# Mutations in a minibinder against a head-tail connector protein

The binder covers a mostly helical surface of the head-tail connector protein, where acidic side chains surround a small nonpolar patch and continue into a neighboring loop.

Target sequence: MTIIDRVKIRIPEAKDGVLAELIISATDRILLRINKDELPAKLETIAVEIVAKMYRKMYYEGISSESADTLNVTFVDDIFAEYEEEFERWLKLDDESEGKNKLKVRFI

Starting binder, 72 residues: SFFEEVRARAEALIEAVKQNPRALETGWRELARFIRERGSPDEIAEAKRIAREARRRFHEYLRELEARELAH

The two are predicted to dock like this:
């Protein structure tokens, strides 16, 4: 089941184009935080949660296009802060397996 | 050539996502698999750069669409 499918379960009314944009934004930011080029399976549920929160913030906060850039930075930082401990835990586990894992071969 | 095939597949994915945004994740996985399975070790880094550039371009397209939808 894809990330977009899982978000649609939580928010059936969400437009697919908006979700696709948010998925790219959220997953790219996760990859930057964990310094990887592919999204680990263990973090897929977190990605779904982040996208759903970003969508709800935009929809329920009434963010207009005139102020979207400013508000996107602020509330996105707050959402990601909620998961900082999970990212740190993942990084610790990944570091423990570093000697076994040499190549990074895929994206997302 | 391998790089021309990667570029062609990436551009086809851009068009597929424009028509159906739900194609994003499945199409991206298929492109990543093609690169991993068909690229030699020397080719994989460059093929990834080609694919990432295409991803950046359609992300910018989706952002523009999102901005227009919110401006309604």
């Amino acid at each position: 089941m894809t990330i977009i499918d899982r978000v649609k379960i939580r928010i059936p009314e969400a437009k697919d184009g908006v979700l696709a944009e948010l998925i790219i934004s959220a997953t790219d930011r996760i990859l930057l935080r964990i310094n990887k080029d592919e999204l680990p399976a263990k973090l897929e549920t977190i990605a779904v949660e982040i996208v759903a929160k970003m969508y709800r913030k935009m929809y329920y906060e009434g963010i207009s296009s005139e102020s979207a850039d400013t508000l996107n930075v602020t509330f996105v930082d707050d959402i990601f802060a909620e998961y900082e401990e999970e990212f740190e835990r993942w990084l610790k586990l990944d570091d423990e397996s570093e000697g076994k894992n040499k190549l990074k071969v895929r994206f997302i | 050539s391998f790089f021309e095939e990667v570029r062609a597949r990436a551009e086809a994915l851009i068009e597929a996502v424009k028509q159906n945004p739900r194609a994003l994740e499945t199409g991206w996985r298929e492109l990543a698999r093609f690169i991993r399975e068909r690229g030699s070790p020397d080719e994989i880094a460059e093929a990834k750069r080609i694919a990432r550039e295409a991803r950046r371009r359609f992300h910018e397209y989706l952002r523009e669409l999102e901005a227009r939808e919110l401006a309604h």

Every structure and binding outcome here is computed rather than measured. Each step mutates the reference, meaning the best design so far, and is compared with it. Mutated positions always belong to the binder.

## R to V at position 22

Would one anticipate a drop in predicted binding with R to V at position 22? Yes, the variant is predicted to bind far less well. On binder helix 2, R22 forms salt bridges with target D5 and D16 and rests against I4. The variant cannot be placed reliably, plausibly because short, uncharged valine cannot pair with those acids.

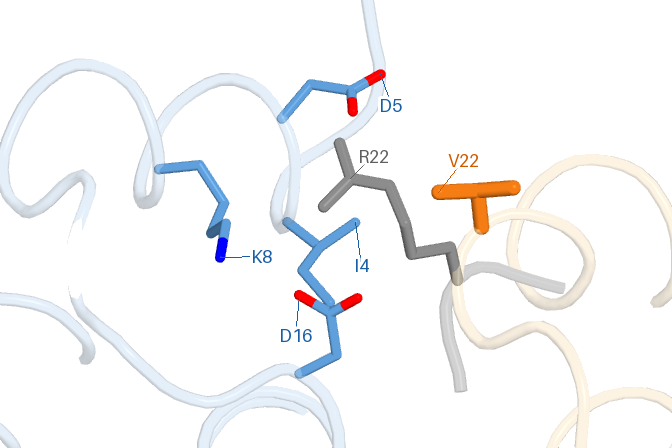
R to V at position 22, overlaid on the reference pose, with the old side chain gray, the new one orange and target I4, D5, K8 and D16 blue. The close-ups each come from a single predicted structure, whose polar contacts are dashed; the discussion ignores those that don't recur across predictions.

## L to R at position 24 and K to R at position 48

Do L to R at position 24 and K to R at position 48 reduce predicted binding? Yes, they reduce it greatly. In the reference, binder L24 lies against target A20 and I24, while binder K48 pairs with target D37. No dependable complex emerges for the variant. Putting a charge on the nonpolar patch seems the likelier cause, but neither mutation is tested alone.

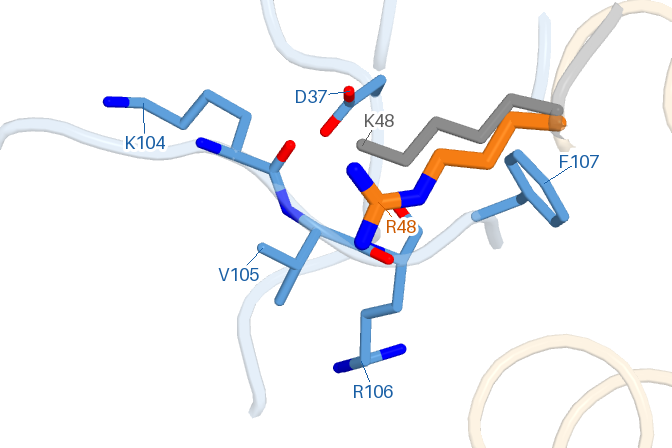
K to R at position 48, overlaid on the reference pose near target D37 and F107.

## E to K at position 25

With E to K at position 25, is the binder expected to hold on as well as before? No, its modelled hold is far weaker. Binder E25 hydrogen-bonds to the backbone of target I3 and I4, at the start of a helix. Lysine cannot accept such bonds, which may explain why the variant has no trustworthy placement.

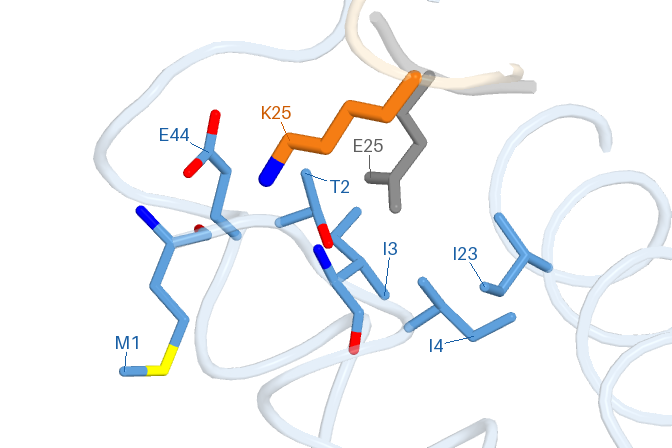
E to K at position 25, overlaid on the reference pose beside target T2, I3 and I4.

## R to T at position 55

Does computed binding rise after R to T at position 55? No, it falls sharply. From binder helix 3, R55 leans on target I24, hydrogen-bonds to T27 and forms a salt bridge with D28. Threonine has neither the reach nor the charge that this arrangement seems to need, and the binder's position becomes uncertain.

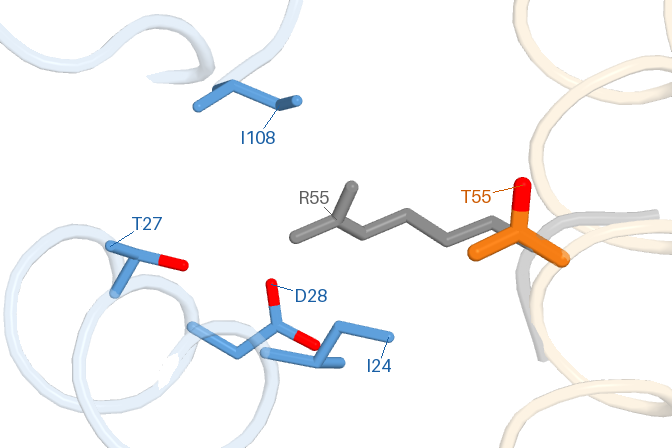
R to T at position 55, overlaid on the reference pose near target I24, T27 and D28.

## E to A at position 66

Would one anticipate that E to A at position 66 weakens predicted binding? No, this variant is expected to bind better, and it becomes the reference. On binder helix 3, E66 touches target E21 and M58, bringing negative charges together. Alanine touches target V18 instead and probably relieves the repulsion.

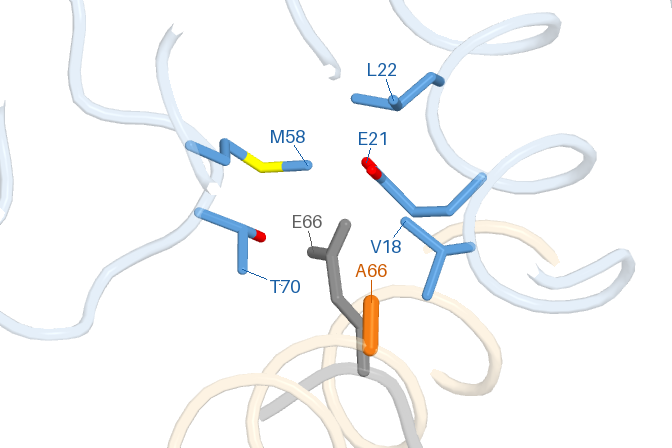
E to A at position 66, with target V18, E21 and M58.

## L to N at position 62

Does L to N at position 62 reduce predicted binding? Yes, by a wide margin. L62, on binder helix 3, nestles against target A20 and E21, whereas asparagine only grazes that area. The salt bridge from binder R63 to target E21 also disappears. A smaller, polar side chain appears to cover this surface poorly.

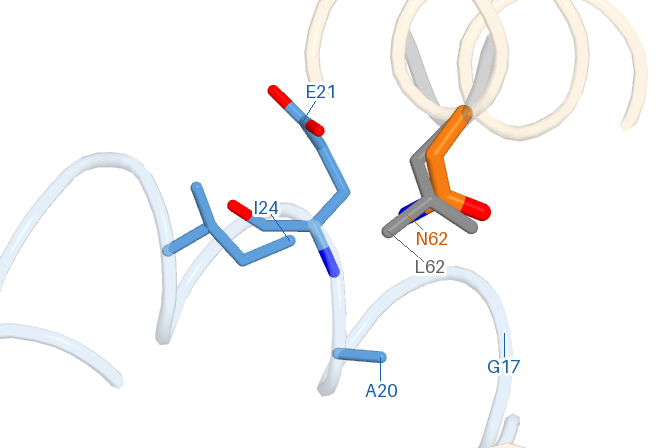
L to N at position 62, with target G17, A20, E21 and I24.

## E to D at position 4

After E to D at position 4, is the binder predicted to hold on as well? Yes, about as well, and the reference stays. Neither acid makes lasting contact with the target from this spot on binder helix 1, so shortening the side chain presumably matters little.

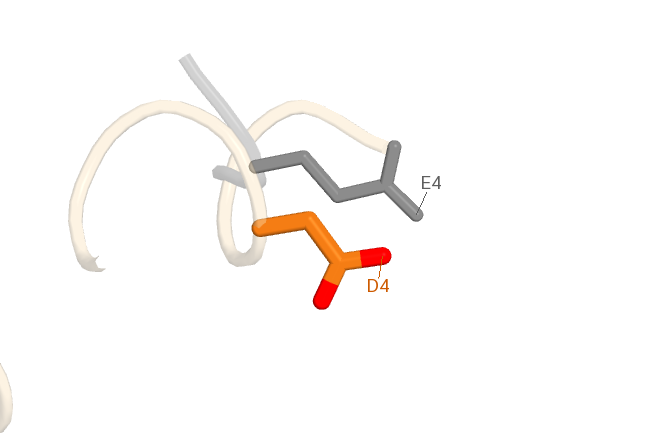
E to D at position 4, with no target residue near enough to draw.

## A to Q at position 66

Does modelled binding rise after A to Q at position 66? No, it stays roughly flat, so alanine is kept. Glutamine trades contact with target V18 for contact with target E21. Since it is about the size of the original glutamate yet does as well as alanine, the earlier problem was probably charge more than bulk.

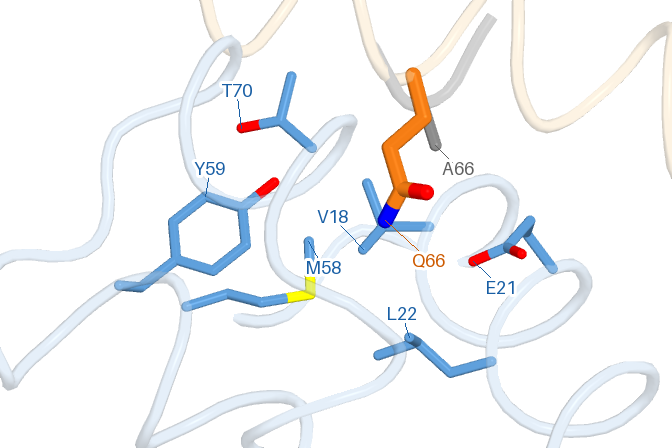
A to Q at position 66, with target V18, E21 and M58.

## R to A at position 55

Would one anticipate a loss of predicted binding from R to A at position 55? Yes, the variant is expected to bind much less well. Alanine removes the long chain that meets target I24 and the charged tip that engages T27 and D28. Their loss probably explains why no convincing bound arrangement appears.

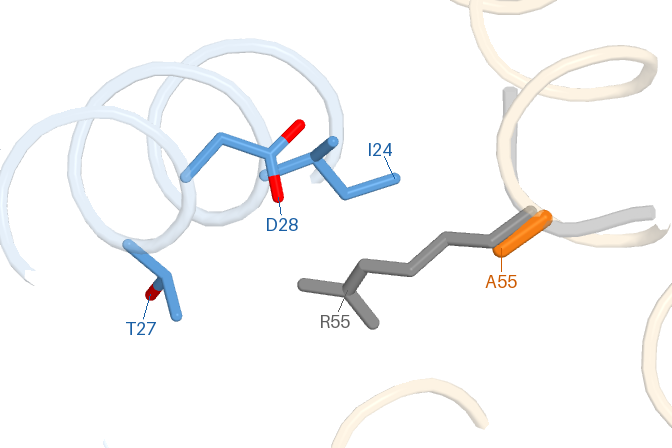
R to A at position 55, with target I24, T27 and D28.

## E to I at position 69

Does E to I at position 69 reduce computed binding? No, it holds about level, and the reference is unchanged. Near the end of binder helix 3, E69 touches target K15 and V18 and forms a salt bridge with K15. Isoleucine gives up the bridge but adds contact with target G17, while binder L70 reaches target V18. The extra packing may offset the lost charge pair.

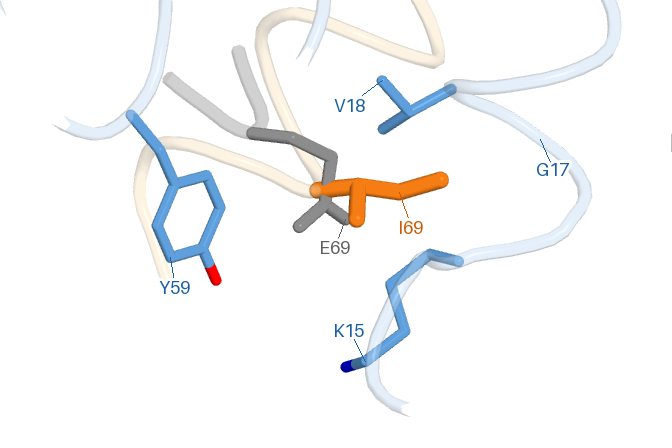
E to I at position 69, with target K15, G17 and V18.

## E to N at position 25

With E to N at position 25, does the binder keep its predicted hold? No, it is expected to hold on far less well. Asparagine still touches target I3, but loses the hydrogen bond to its backbone and the contact with target T2. Salt bridges to target D16 and K15 also vanish elsewhere. Polarity alone seems insufficient without glutamate's length or charge.

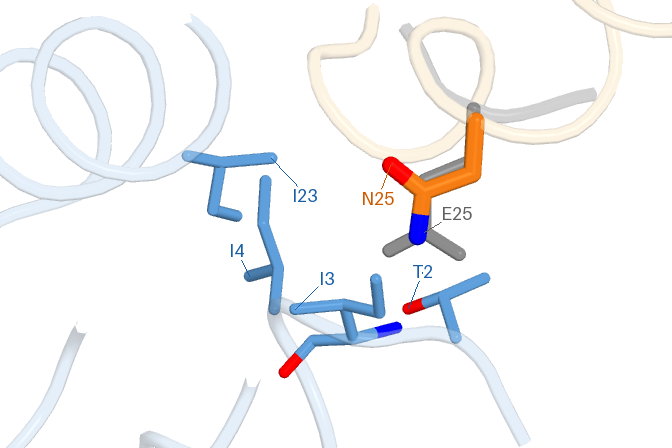
E to N at position 25, with target T2, I3 and I4.

## A to M at position 32

Does predicted binding rise after A to M at position 32? Yes, it rises, making this the new reference. Both side chains sit on binder helix 2 against E38 in a target loop. Binder W28 gains a hydrogen bond to the backbone of target D37, although binder R22 loses its bridge to target D16. The longer methionine may seat the helix more snugly against the loop.

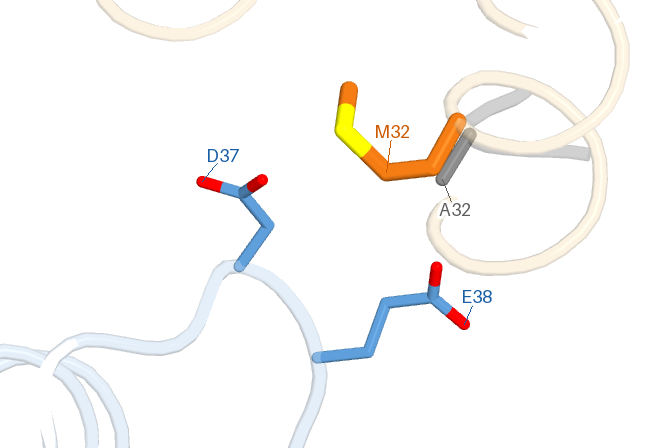
A to M at position 32, with target D37 and E38.

## R to M at position 55

Would one anticipate that modelled binding falls below that of the reference after R to M at position 55? Yes, a large loss is predicted. Methionine only brushes target I24 and replaces neither the hydrogen bond to T27 nor the salt bridge to D28. Length without a charged, hydrogen-bonding tip appears inadequate.

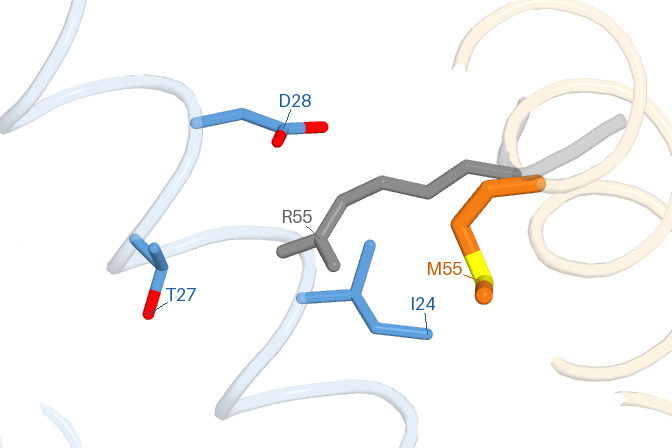
R to M at position 55, with target I24, T27 and D28.

## P to D at position 21 and R to Q at position 22

Do P to D at position 21 and R to Q at position 22 reduce modelled binding? Yes, severely. In the reference, binder P21 touches target I4 and D16, and binder R22 pairs with target D5. The variant finds no reliable fit. Adding an acid and removing a base beside these aspartates could cause repulsion, though each mutation's share is unknown.

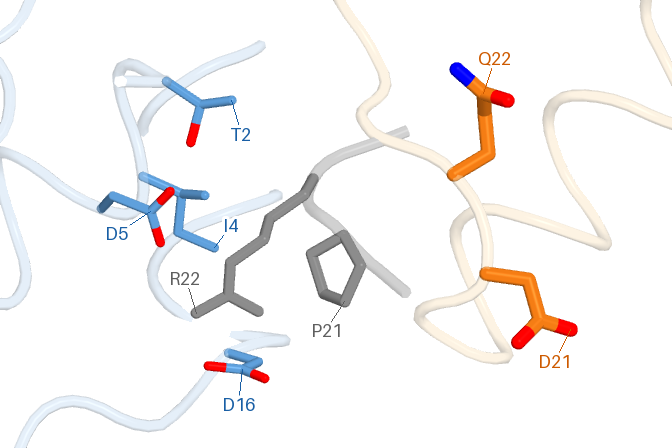
P to D at position 21 and R to Q at position 22, overlaid on the reference pose near target I4, D5 and D16.

## E to F at position 25

Is the binder expected to hold on equally well with E to F at position 25? No, its predicted grip is much weaker. Phenylalanine touches target I3, I23, T27 and L39 but forfeits glutamate's hydrogen bond to the I3 backbone. Broader nonpolar contact apparently cannot make up for it.

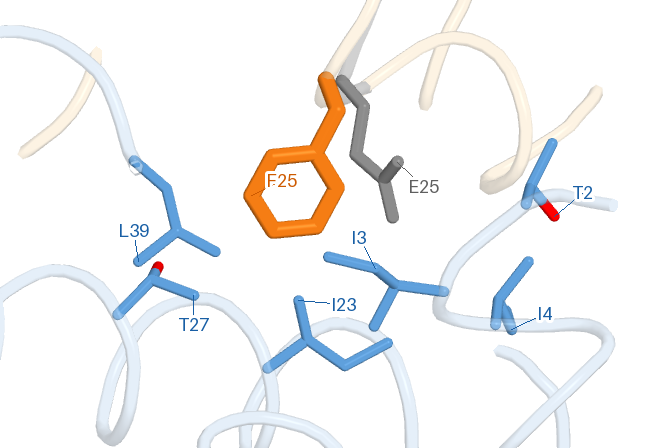
E to F at position 25, with target I3, I23, T27 and L39.

## M to H at position 32 and F to I at position 58

Does computed binding rise after M to H at position 32 and F to I at position 58? Yes, it rises, and both enter the reference. Histidine touches target D37 as well as E38, and its polar ring may suit that acidic loop. On binder helix 3, isoleucine only skims target I24, where phenylalanine made fuller contact. Elsewhere, binder R22 regains its bridge to target D16, and binder L65 and E69 engage target G17. Neither mutation can be credited alone.

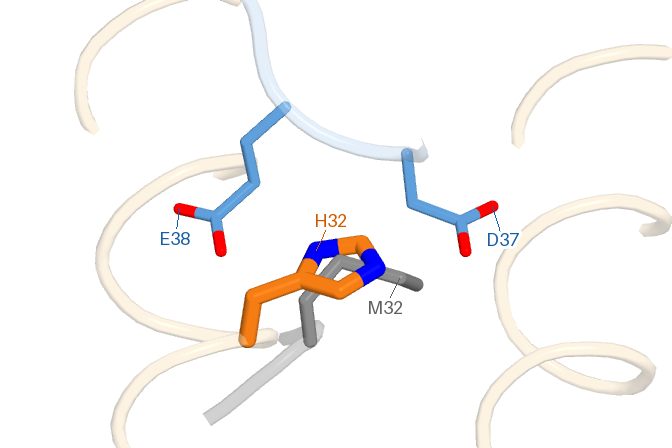
M to H at position 32, with target D37 and E38.

## R to V at position 55

Would one anticipate that R to V at position 55 weakens computed binding? Yes, the variant is predicted to bind far less well. Valine keeps contact with target I24 but loses T27 and D28, and the binder's links to target D37 thin out. As with threonine, alanine and methionine, the missing charged tip is the likely cause.

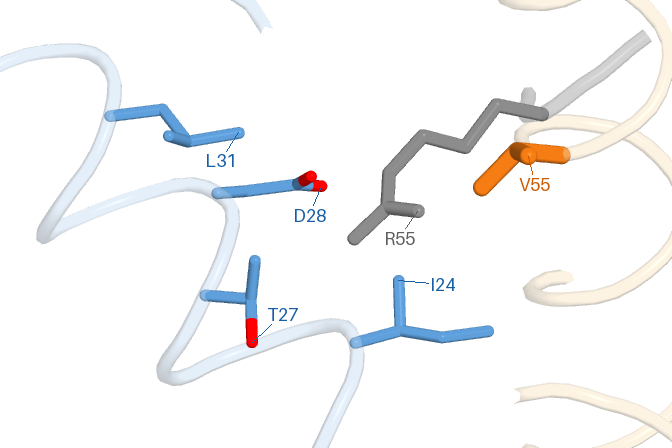
R to V at position 55, with target I24, T27, D28 and L31.

## R to F at position 36

Does R to F at position 36 reduce predicted binding? Yes, it does. R36, on binder helix 2, forms a salt bridge with target E38, whereas phenylalanine makes no persistent contact. Hydrogen bonds to the target backbone at D37 and G17 are also lost elsewhere. A positive charge seems better suited to this acidic loop.

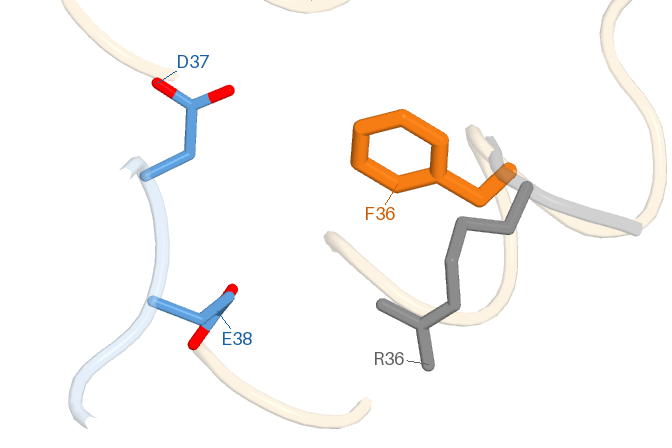
R to F at position 36, with target D37 and E38.

## What this target wants from a binder

The best design overall carries A to H at position 32, F to I at position 58 and E to A at position 66. It is predicted to bind far better than the start, with a confidently modelled interface.

Final sequence: SFFEEVRARAEALIEAVKQNPRALETGWRELHRFIRERGSPDEIAEAKRIAREARRRIHEYLRELAARELAH

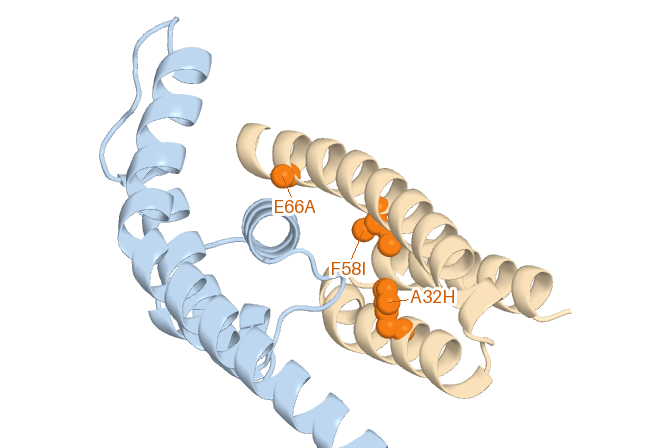
The final complex, with the target pale blue, the binder pale orange and the side chains that differ from the start as orange spheres.

The predictions favor positive binder side chains facing the target's acids: R55 at D28, R22 at D5 and D16, and R36 at E38. They also favor glutamate at binder position 25, hydrogen-bonded to the backbone of target I3. The nonpolar patch around target A20 and I24 suits leucine at binder position 62 and probably at 24.

Beside target E21, binder position 66 does better uncharged, as alanine or glutamine. Position 32 prefers methionine to alanine, and histidine there does better still when combined with isoleucine at 58. Positions 4 and 69 tolerate the mutations tried.

The predictions argue against replacing binder R22, E25 or R55, putting a small polar residue at 62, or placing an acid at 66.